# Mutating a minibinder against 7-methyl-GTP pyrophosphatase

The target was 7-methyl-GTP pyrophosphatase from *Aliivibrio fischeri*.

Target sequence: MQSKLILASTSPFRKEILSKIQLDFDAISPVCDETPLKNESPINLVTRLAETKANSCGIEDPNYLIIGSDQVCVINEKIVGKPLTREKAVQQLEEASGHKITFYTGLSVFNTTTKQADTICEEFNVYFRQLTRKQIENYVDKEEPFYCAGSFKCEGLGIALFEKLEGKDPNTLIGLPLISLIDMLEKQGLNVL

Starting binder: SLSPKERKERAEAFRHFLRKFLGDPELVREFLEREGDDSPIFQELVEIFFRYLERQGNSHSGAFDEDFKEEIRRKIRRYLASQ

Here is the predicted structure of the unmutated complex.
């Protein structure tokens, strides 16, 4: 009997990414505490939360593969969130200007038959151009990226902010490492092709 | 716990969402004319909005799905109808 696939997220962007592999799945919102632990590194945070989410869907039956994921954006060694305001968006982009920023994405596949999780962290780097404050303000006023960690939209005008993008998989920047997930699912006997 | 500044910022972010993304400007105007930050329904909707944002994680698309927008519209309409 082939395992049933569950995404431990109801976010529309993760659902859209997973849909690309053309397998049936259910999306379930995990119930867990996402509070960072004291002095927790970005890598430890996203791997712990990815694994916790995969284990927090209330599924006790065997024959499921449950996908958990979590992501943080790091600018100048600090985890940053959604700016929510124009002022904070401008500030985040000034801090990113001329620097490499890194997205850390945790990914976990929990097998309910074996009760084992396979968990990884995948990095994605965004190298920002040197930007003047005026350029940053113009971008923010055009895109209003107030709900995007790092204060840019990766699939829009944000391309004008970058010197280069560096990573294994563009889906990882959006929020789900799909190339890696395909490998992890195949190791568990769920073949995409 | 949230500071007073953080609560104000969350309220402003929710108002921006309503005005820019909800897609029913008359509904938004009627609701915001009636309800300020201290209103229980306003506080409830802010909480719903931020739980939605948390479930999205650190999204870079900036999009809101239509089912979520309709949920918010329906809650506001139901509230206004009960007044």
């Amino acid at each position: 009997m082939q395992s049933k696939l569950i995404l431990a997220s109801t976010s529309p962007f993760r659902k859209e990414i997973l849909s690309k592999i053309q397998l049936d799945f259910d999306a379930i919102s995990p119930v867990c505490d996402e509070t960072p632990l004291k002095n927790e590194s970005p890598i430890n945070l996203v791997t712990r939360l990815a694994e916790t989410k995969a284990n927090s869907c209330g599924i006790e039956d065997p024959n499921y593969l449950i996908i958990g994921s979590d992501q943080v954006c790091v600018i100048n060694e600090k985890i940053v969130g959604k700016p929510l305001t124009r002022e904070k968006a401008v500030q985040q982009l000034e801090e990113a200007s001329g620097h490499k920023i890194t997205f850390y994405t945790g990914l976990s596949v929990f097998n309910t038959t074996t009760k084992q999780a396979d968990t990884i962290c995948e990095e994605f780097n965004v190298y920002f151009r040197q930007l003047t404050r005026k350029q940053i303000e113009n971008y923010v006023d055009k895109e209003e990226p107030f709900y995007c960690a790092g204060s840019f939209k990766c699939e829009g005008l944000g391309i004008a902010l970058f010197e280069k993008l560096e990573g294994k998989d563009p889906n990882t920047l959006i929020g789900l490492p799909l190339i890696s997930l395909i490998d992890m699912l195949e190791k568990q006997g769920l073949n995409v092709l | 716990s949230l500071s007073p500044k953080e609560r104000k910022e969350r309220a402003e972010a929710f108002r921006h969402f309503l005005r820019k993304f909800l897609g029913d400007p008359e509904l938004v105007r009627e609701f915001l004319e009636r309800e300020g930050d201290d209103s229980p329904i306003f506080q409830e909707l802010v909480e719903i909005f931020f739980r939605y944002l948390e479930r999205q994680g650190n999204s870079h698309s900036g999009a809101f799905d239509e089912d979520f927008k309709e949920e918010i519209r329906r809650k506001i309409r139901r509230y206004l109808a009960s007044q």

Every structure and every change in binding below came from computation, not measurement.

## 1. His60Asn + Ala63Gly

Applied to the starting binder, His60Asn + Ala63Gly was predicted to benefit binding. In a binder loop, His60 had rested against the target's Phe103, Ala149 and Cys154. Asn60 hydrogen-bonded to the backbone of target Phe152 and Cys154, a job that suits a small amide, while Gly63 only grazed the target. Neither mutation was tested alone, and the pair became the parent sequence.

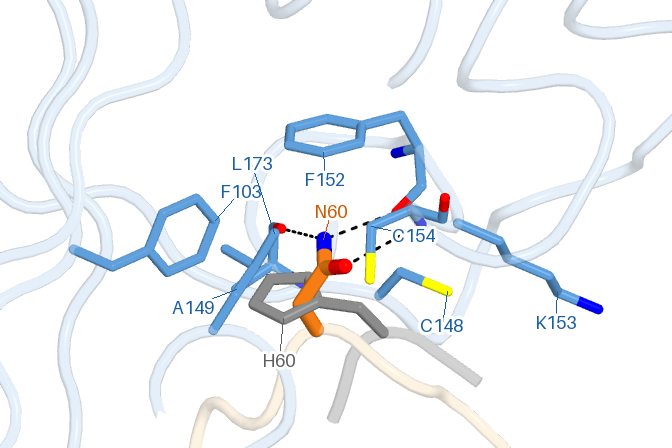
His60Asn near target Phe152 and Cys154, with the old side chain gray, the new one orange and target residues blue. Here and below, any dashes link polar atoms that lie close in one sampled model; a bond that most other predictions lack is treated as absent in the text.

## 2. Asn58Ile

With Asn58Ile, the binder was expected to bind about as before. This loop residue had touched target Ala149, and isoleucine also reached Gln71, Val72 and Cys73. The extra packing brought no evident benefit, so the parent sequence stayed.

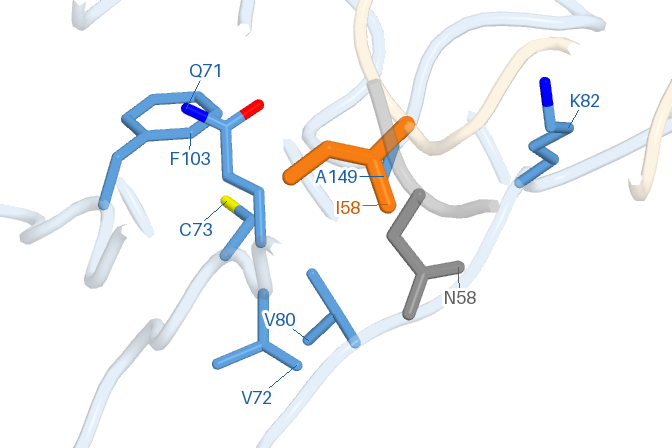
Asn58Ile beside target Gln71, Val72, Cys73 and Ala149.

## 3. Phe21Tyr

After Phe21Tyr, the binder was predicted to bind tighter. The ring, on the first helix, still lay against target Tyr147, and its new hydroxyl hydrogen-bonded to target Lys153. Gaining a polar contact without sacrificing packing probably explained the improvement. Tyr21 was kept.

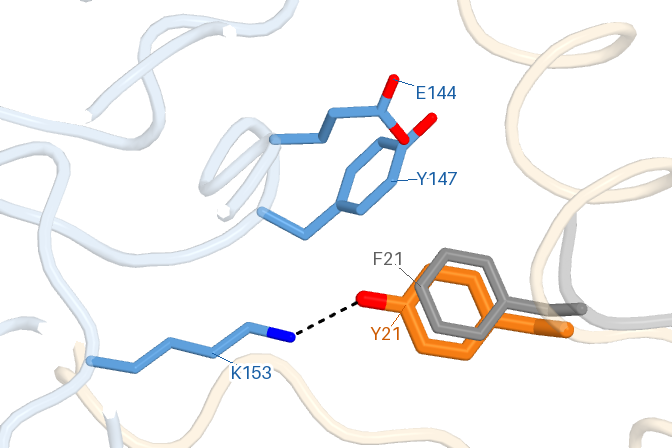
Phe21Tyr with target Glu144, Tyr147 and Lys153.

## 4. Ser61Asp

The verdict on Ser61Asp was better predicted binding. Like serine, this loop aspartate leaned on target Phe13, but it added a hydrogen bond to target Ser11 and a backbone hydrogen bond with target Lys82. Carboxylates are good acceptors for hydroxyl groups, which may have helped. Asp61 joined the parent sequence.

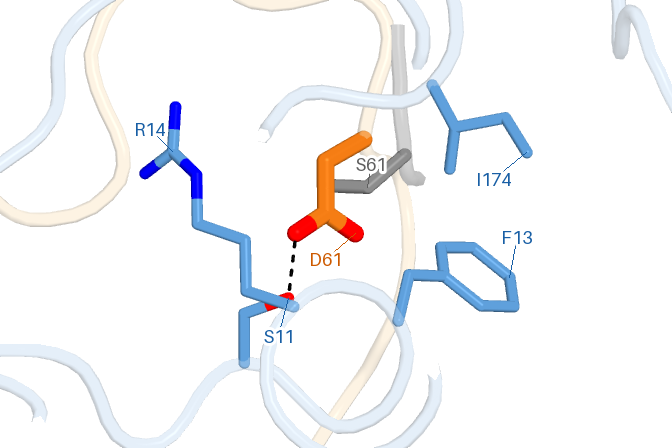
Ser61Asp among target Ser11, Phe13 and Arg14.

## 5. Phe49Leu + Gln56Tyr

The computed effect of Phe49Leu + Gln56Tyr was much weaker binding. On the third helix, Leu49 lost phenylalanine's contact with target Tyr147, and binder Tyr21 lost its bond to target Lys153. Loop residue 56 only skimmed the target before and after. The missing ring was a plausible cause, though not an isolated one, and the mutant was dropped.

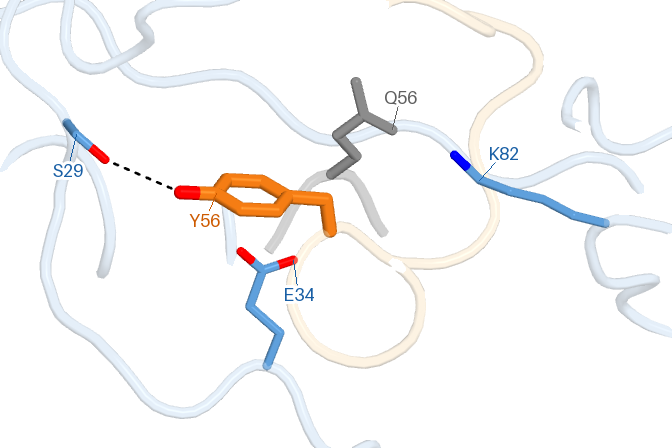
Gln56Tyr near target Ser29, Glu34 and Lys82.

## 6. Ala13Gly

When Ala13Gly was introduced into the parent sequence, predicted binding was greatly weakened. The backbone hydrogen bond to target Tyr147 survived, so the contacts did not explain the loss. Glycine's flexibility may have destabilized the first helix. Alanine stayed.

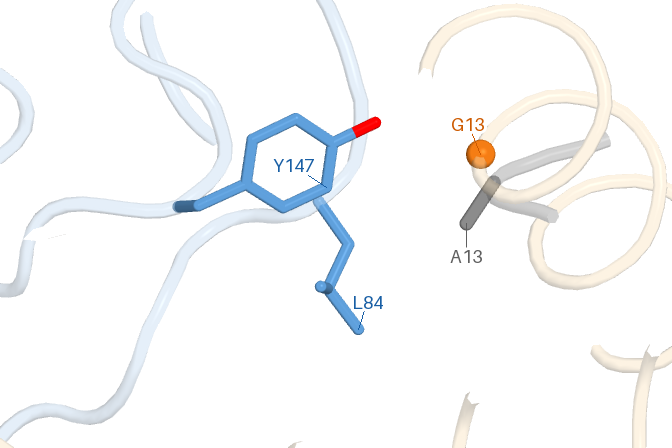
Ala13Gly beside target Leu84 and Tyr147.

## 7. Phe17Ile + Gly63Lys

Phe17Ile + Gly63Lys was predicted to be highly detrimental. On the first helix, residue 17 traded a backbone hydrogen bond with target Tyr147 for packing against it. In the loop, Lys63 formed a salt bridge with target Glu16, but binder Phe49, Asn58 and Ser59 each lost a contact. The new charge pair apparently could not compensate, and neither mutation was kept.

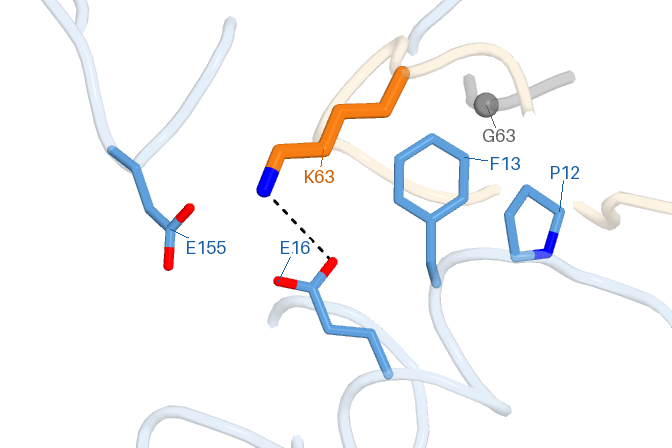
Gly63Lys with target Pro12, Phe13 and Glu16.

## 8. Tyr21Leu + Asn58Leu

With Tyr21Leu + Asn58Leu, the binder was expected to bind far less avidly. Leu21 still touched target Tyr147 but could not hydrogen-bond to Lys153. Leu58 packed much as Ile58 had, while neighboring Ser59 lost its hold on target Gln71 and Ala149. Isoleucine's earlier neutrality cast suspicion on Tyr21Leu without proving it responsible. Both were discarded.

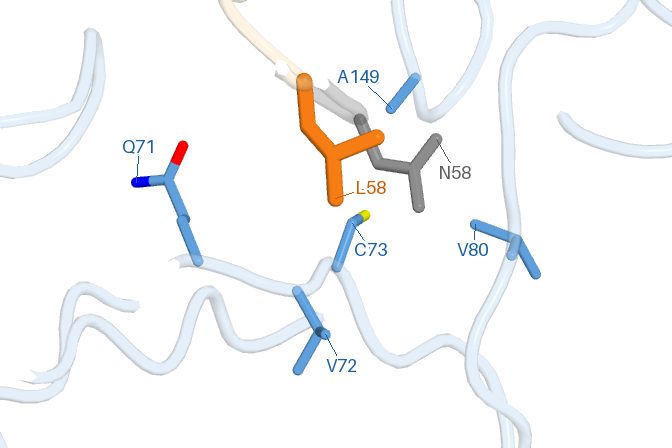
Asn58Leu near target Gln71, Val72 and Cys73, with the old binder overlaid on the new pose.

## 9. Asp38Glu

After Asp38Glu, the modelled binder bound about as before. Neither acid made lasting contact with the target from this loop position, which fitted the neutral result. The parent sequence was unchanged.

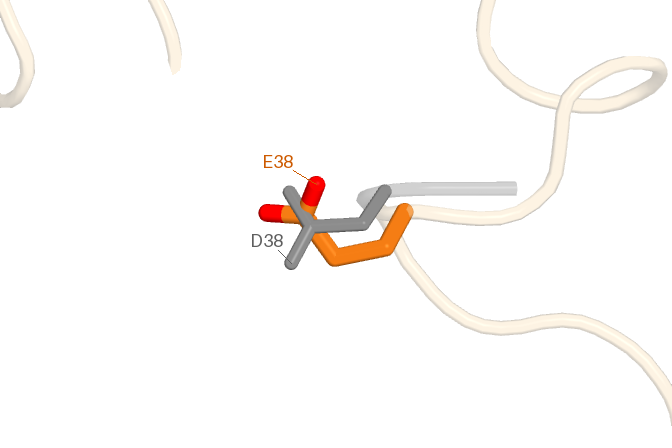
Asp38Glu, with no target residue near enough to draw.

## 10. Gln56Tyr + Gly62Trp

For Gln56Tyr + Gly62Trp, the prediction was far worse binding. Both loop positions had only brushed the target. Now Tyr56 met target Ser11, and Trp62 lay against target Phe13, Cys148 and Lys153. These added contacts did not explain the decline; perhaps the loop needed glycine's flexibility or tolerated bulk poorly. The mutant was set aside.

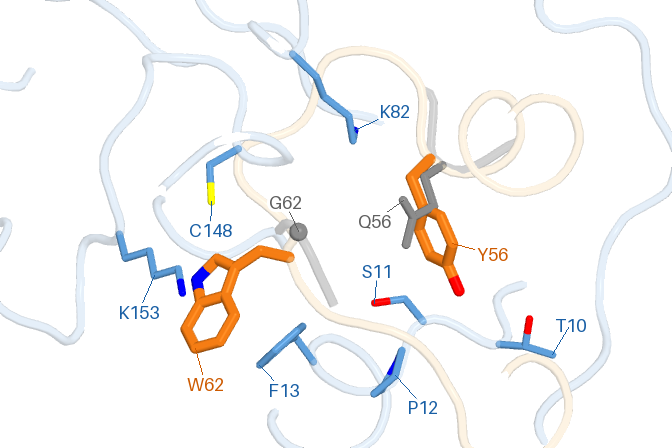
Gln56Tyr + Gly62Trp among target Ser11, Phe13, Cys148 and Lys153.

## 11. Arg10His + Phe50Met + Gln56Glu + Tyr79His

The predicted effect of Arg10His + Phe50Met + Gln56Glu + Tyr79His was stronger binding. Where glutamine had hardly engaged, Glu56 formed salt bridges with target Arg14 and Lys53, despite the target's like-charged Asp70 nearby. On the binder's helices, His10 and Met50 just grazed target Leu84, against which Phe50 had packed, and residue 79 remained out of contact. Charge pairing was the most plausible explanation, but no mutant isolated it. All four were carried forward.

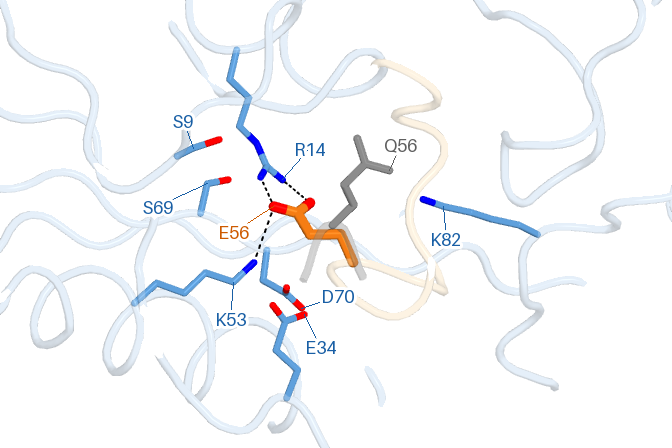
Gln56Glu with target Arg14, Glu34, Lys53 and Asp70.

## 12. Leu53Phe

When Leu53Phe was introduced, computed binding weakened. Leucine, on the third helix, had touched target Tyr147, and phenylalanine also reached Lys82 and Leu84. However, binder Asn58 lost its hydrogen bond to the backbone of target Val80, suggesting that the larger ring disturbed the loop. Leucine was retained.

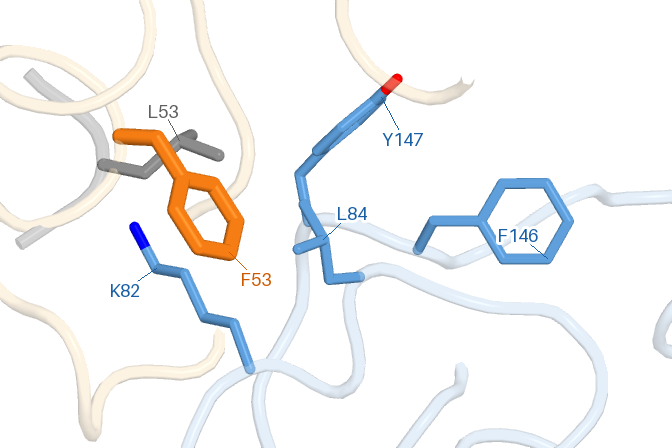
Leu53Phe beside target Lys82, Leu84 and Tyr147.

## 13. Asp61Ser

Applied to the parent sequence, the reversion Asp61Ser was predicted to harm binding. Serine kept the contact with target Phe13 but lost the bond to Ser11, and binder Glu56 lost its salt bridges. Asp61 therefore seemed to help position the surrounding loop, and it stayed.

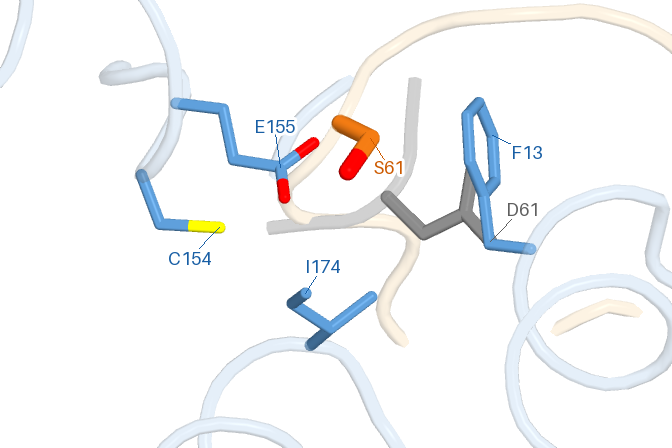
Asp61Ser near target Phe13 and Ile174, with the old binder overlaid on the new pose.

## 14. Glu12Lys + Glu56Ser + Asp61Ser + Gly62Glu

With Glu12Lys + Glu56Ser + Asp61Ser + Gly62Glu, the binder was expected to bind much less avidly. The serines gave up the salt bridges to target Arg14 and Lys53 and the hydrogen bond to Ser11. Glu62 paired with target Lys153, while helical residue 12 stayed off the interface. An acid elsewhere in the loop was apparently no substitute for those removed. None was kept.

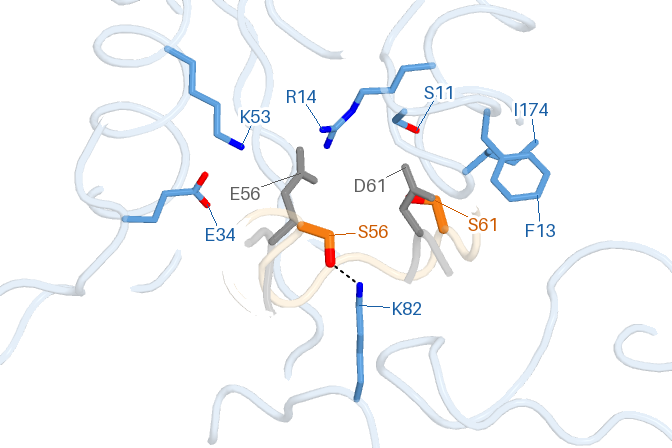
Glu56Ser + Asp61Ser with target Ser11, Arg14 and Lys53.

## 15. Asn60Pro

After Asn60Pro, the binder was predicted to bind far more loosely. Asparagine had been hydrogen-bonding with target Gln71, Ala149 and Phe152, whereas proline merely rested on target Ile174. Proline has neither a side-chain amide nor a backbone NH, which probably made it a poor replacement. It was dropped.

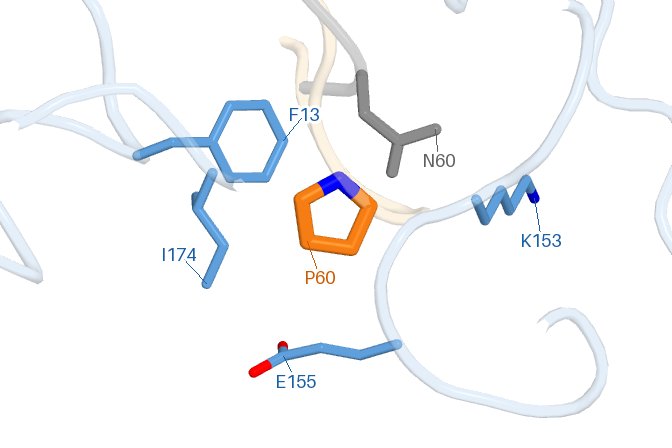
Asn60Pro near target Phe13 and Ile174, with the old binder overlaid on the new pose.

## 16. Asn58Trp + Asn60Val

The Asn58Trp + Asn60Val mutant came out with far worse predicted binding. The binder shifted on the target, and Trp58 took over several of Asn60's former partners: Gln71, Phe103 and Ala149. Val60 made only glancing contact, and binder Glu56 lost its salt bridge to target Lys53. Hydrophobic bulk seemed unable to replace the asparagines' hydrogen bonds, and the parent sequence stood.

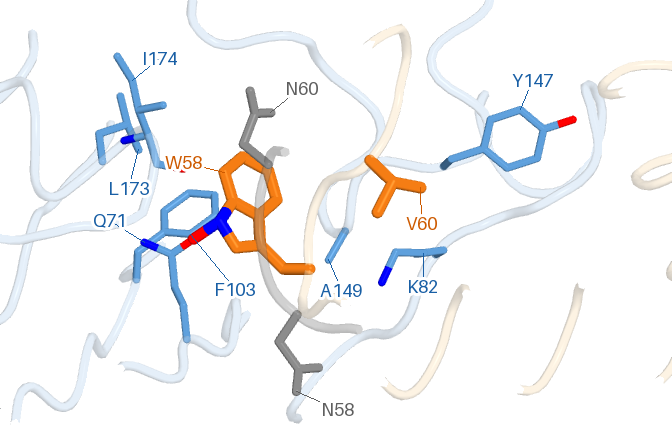
Asn58Trp + Asn60Val among target Gln71, Phe103 and Ala149, with the old binder overlaid on the new pose.

## What this target wants

The best design was mutant 11, predicted to bind far better than the start, with a confidently modelled interface. It carried Arg10His + Phe21Tyr + Phe50Met + Gln56Glu + His60Asn + Ser61Asp + Ala63Gly + Tyr79His.

Final binder: SLSPKERKEHAEAFRHFLRKYLGDPELVREFLEREGDDSPIFQELVEIFMRYLEREGNSNDGGFDEDFKEEIRRKIRRHLASQ

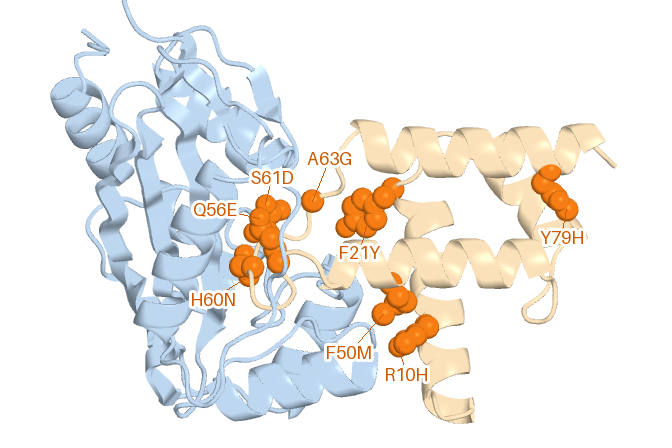
The final complex, with the target pale blue, the binder pale orange and mutated side chains as orange spheres.

The predictions favored a compact, polar binder loop. Glu56 paired with target Arg14 and Lys53, Asp61 bonded to target Ser11, and Asn58 and Asn60 engaged the target's backbone, although position 58 had tolerated isoleucine earlier.

They also favored surrounding target Tyr147 with the binder's helical Ala13, His16, Tyr21, Phe49 and Leu53. At position 21, tyrosine offered both a ring for that packing and a hydroxyl for target Lys153.

On the binder, the predictions argued against glycine at 13, phenylalanine at 53, proline at 60 and serine at 61. Leucine at 21 or 49, tyrosine at 56 and replacements for Gly62 or Gly63 also fared badly, but only in combinations, so their individual costs remained uncertain. Overall, well-placed hydrogen bonds and complementary charges were favored over extra bulk, even when the larger side chain touched more of the target.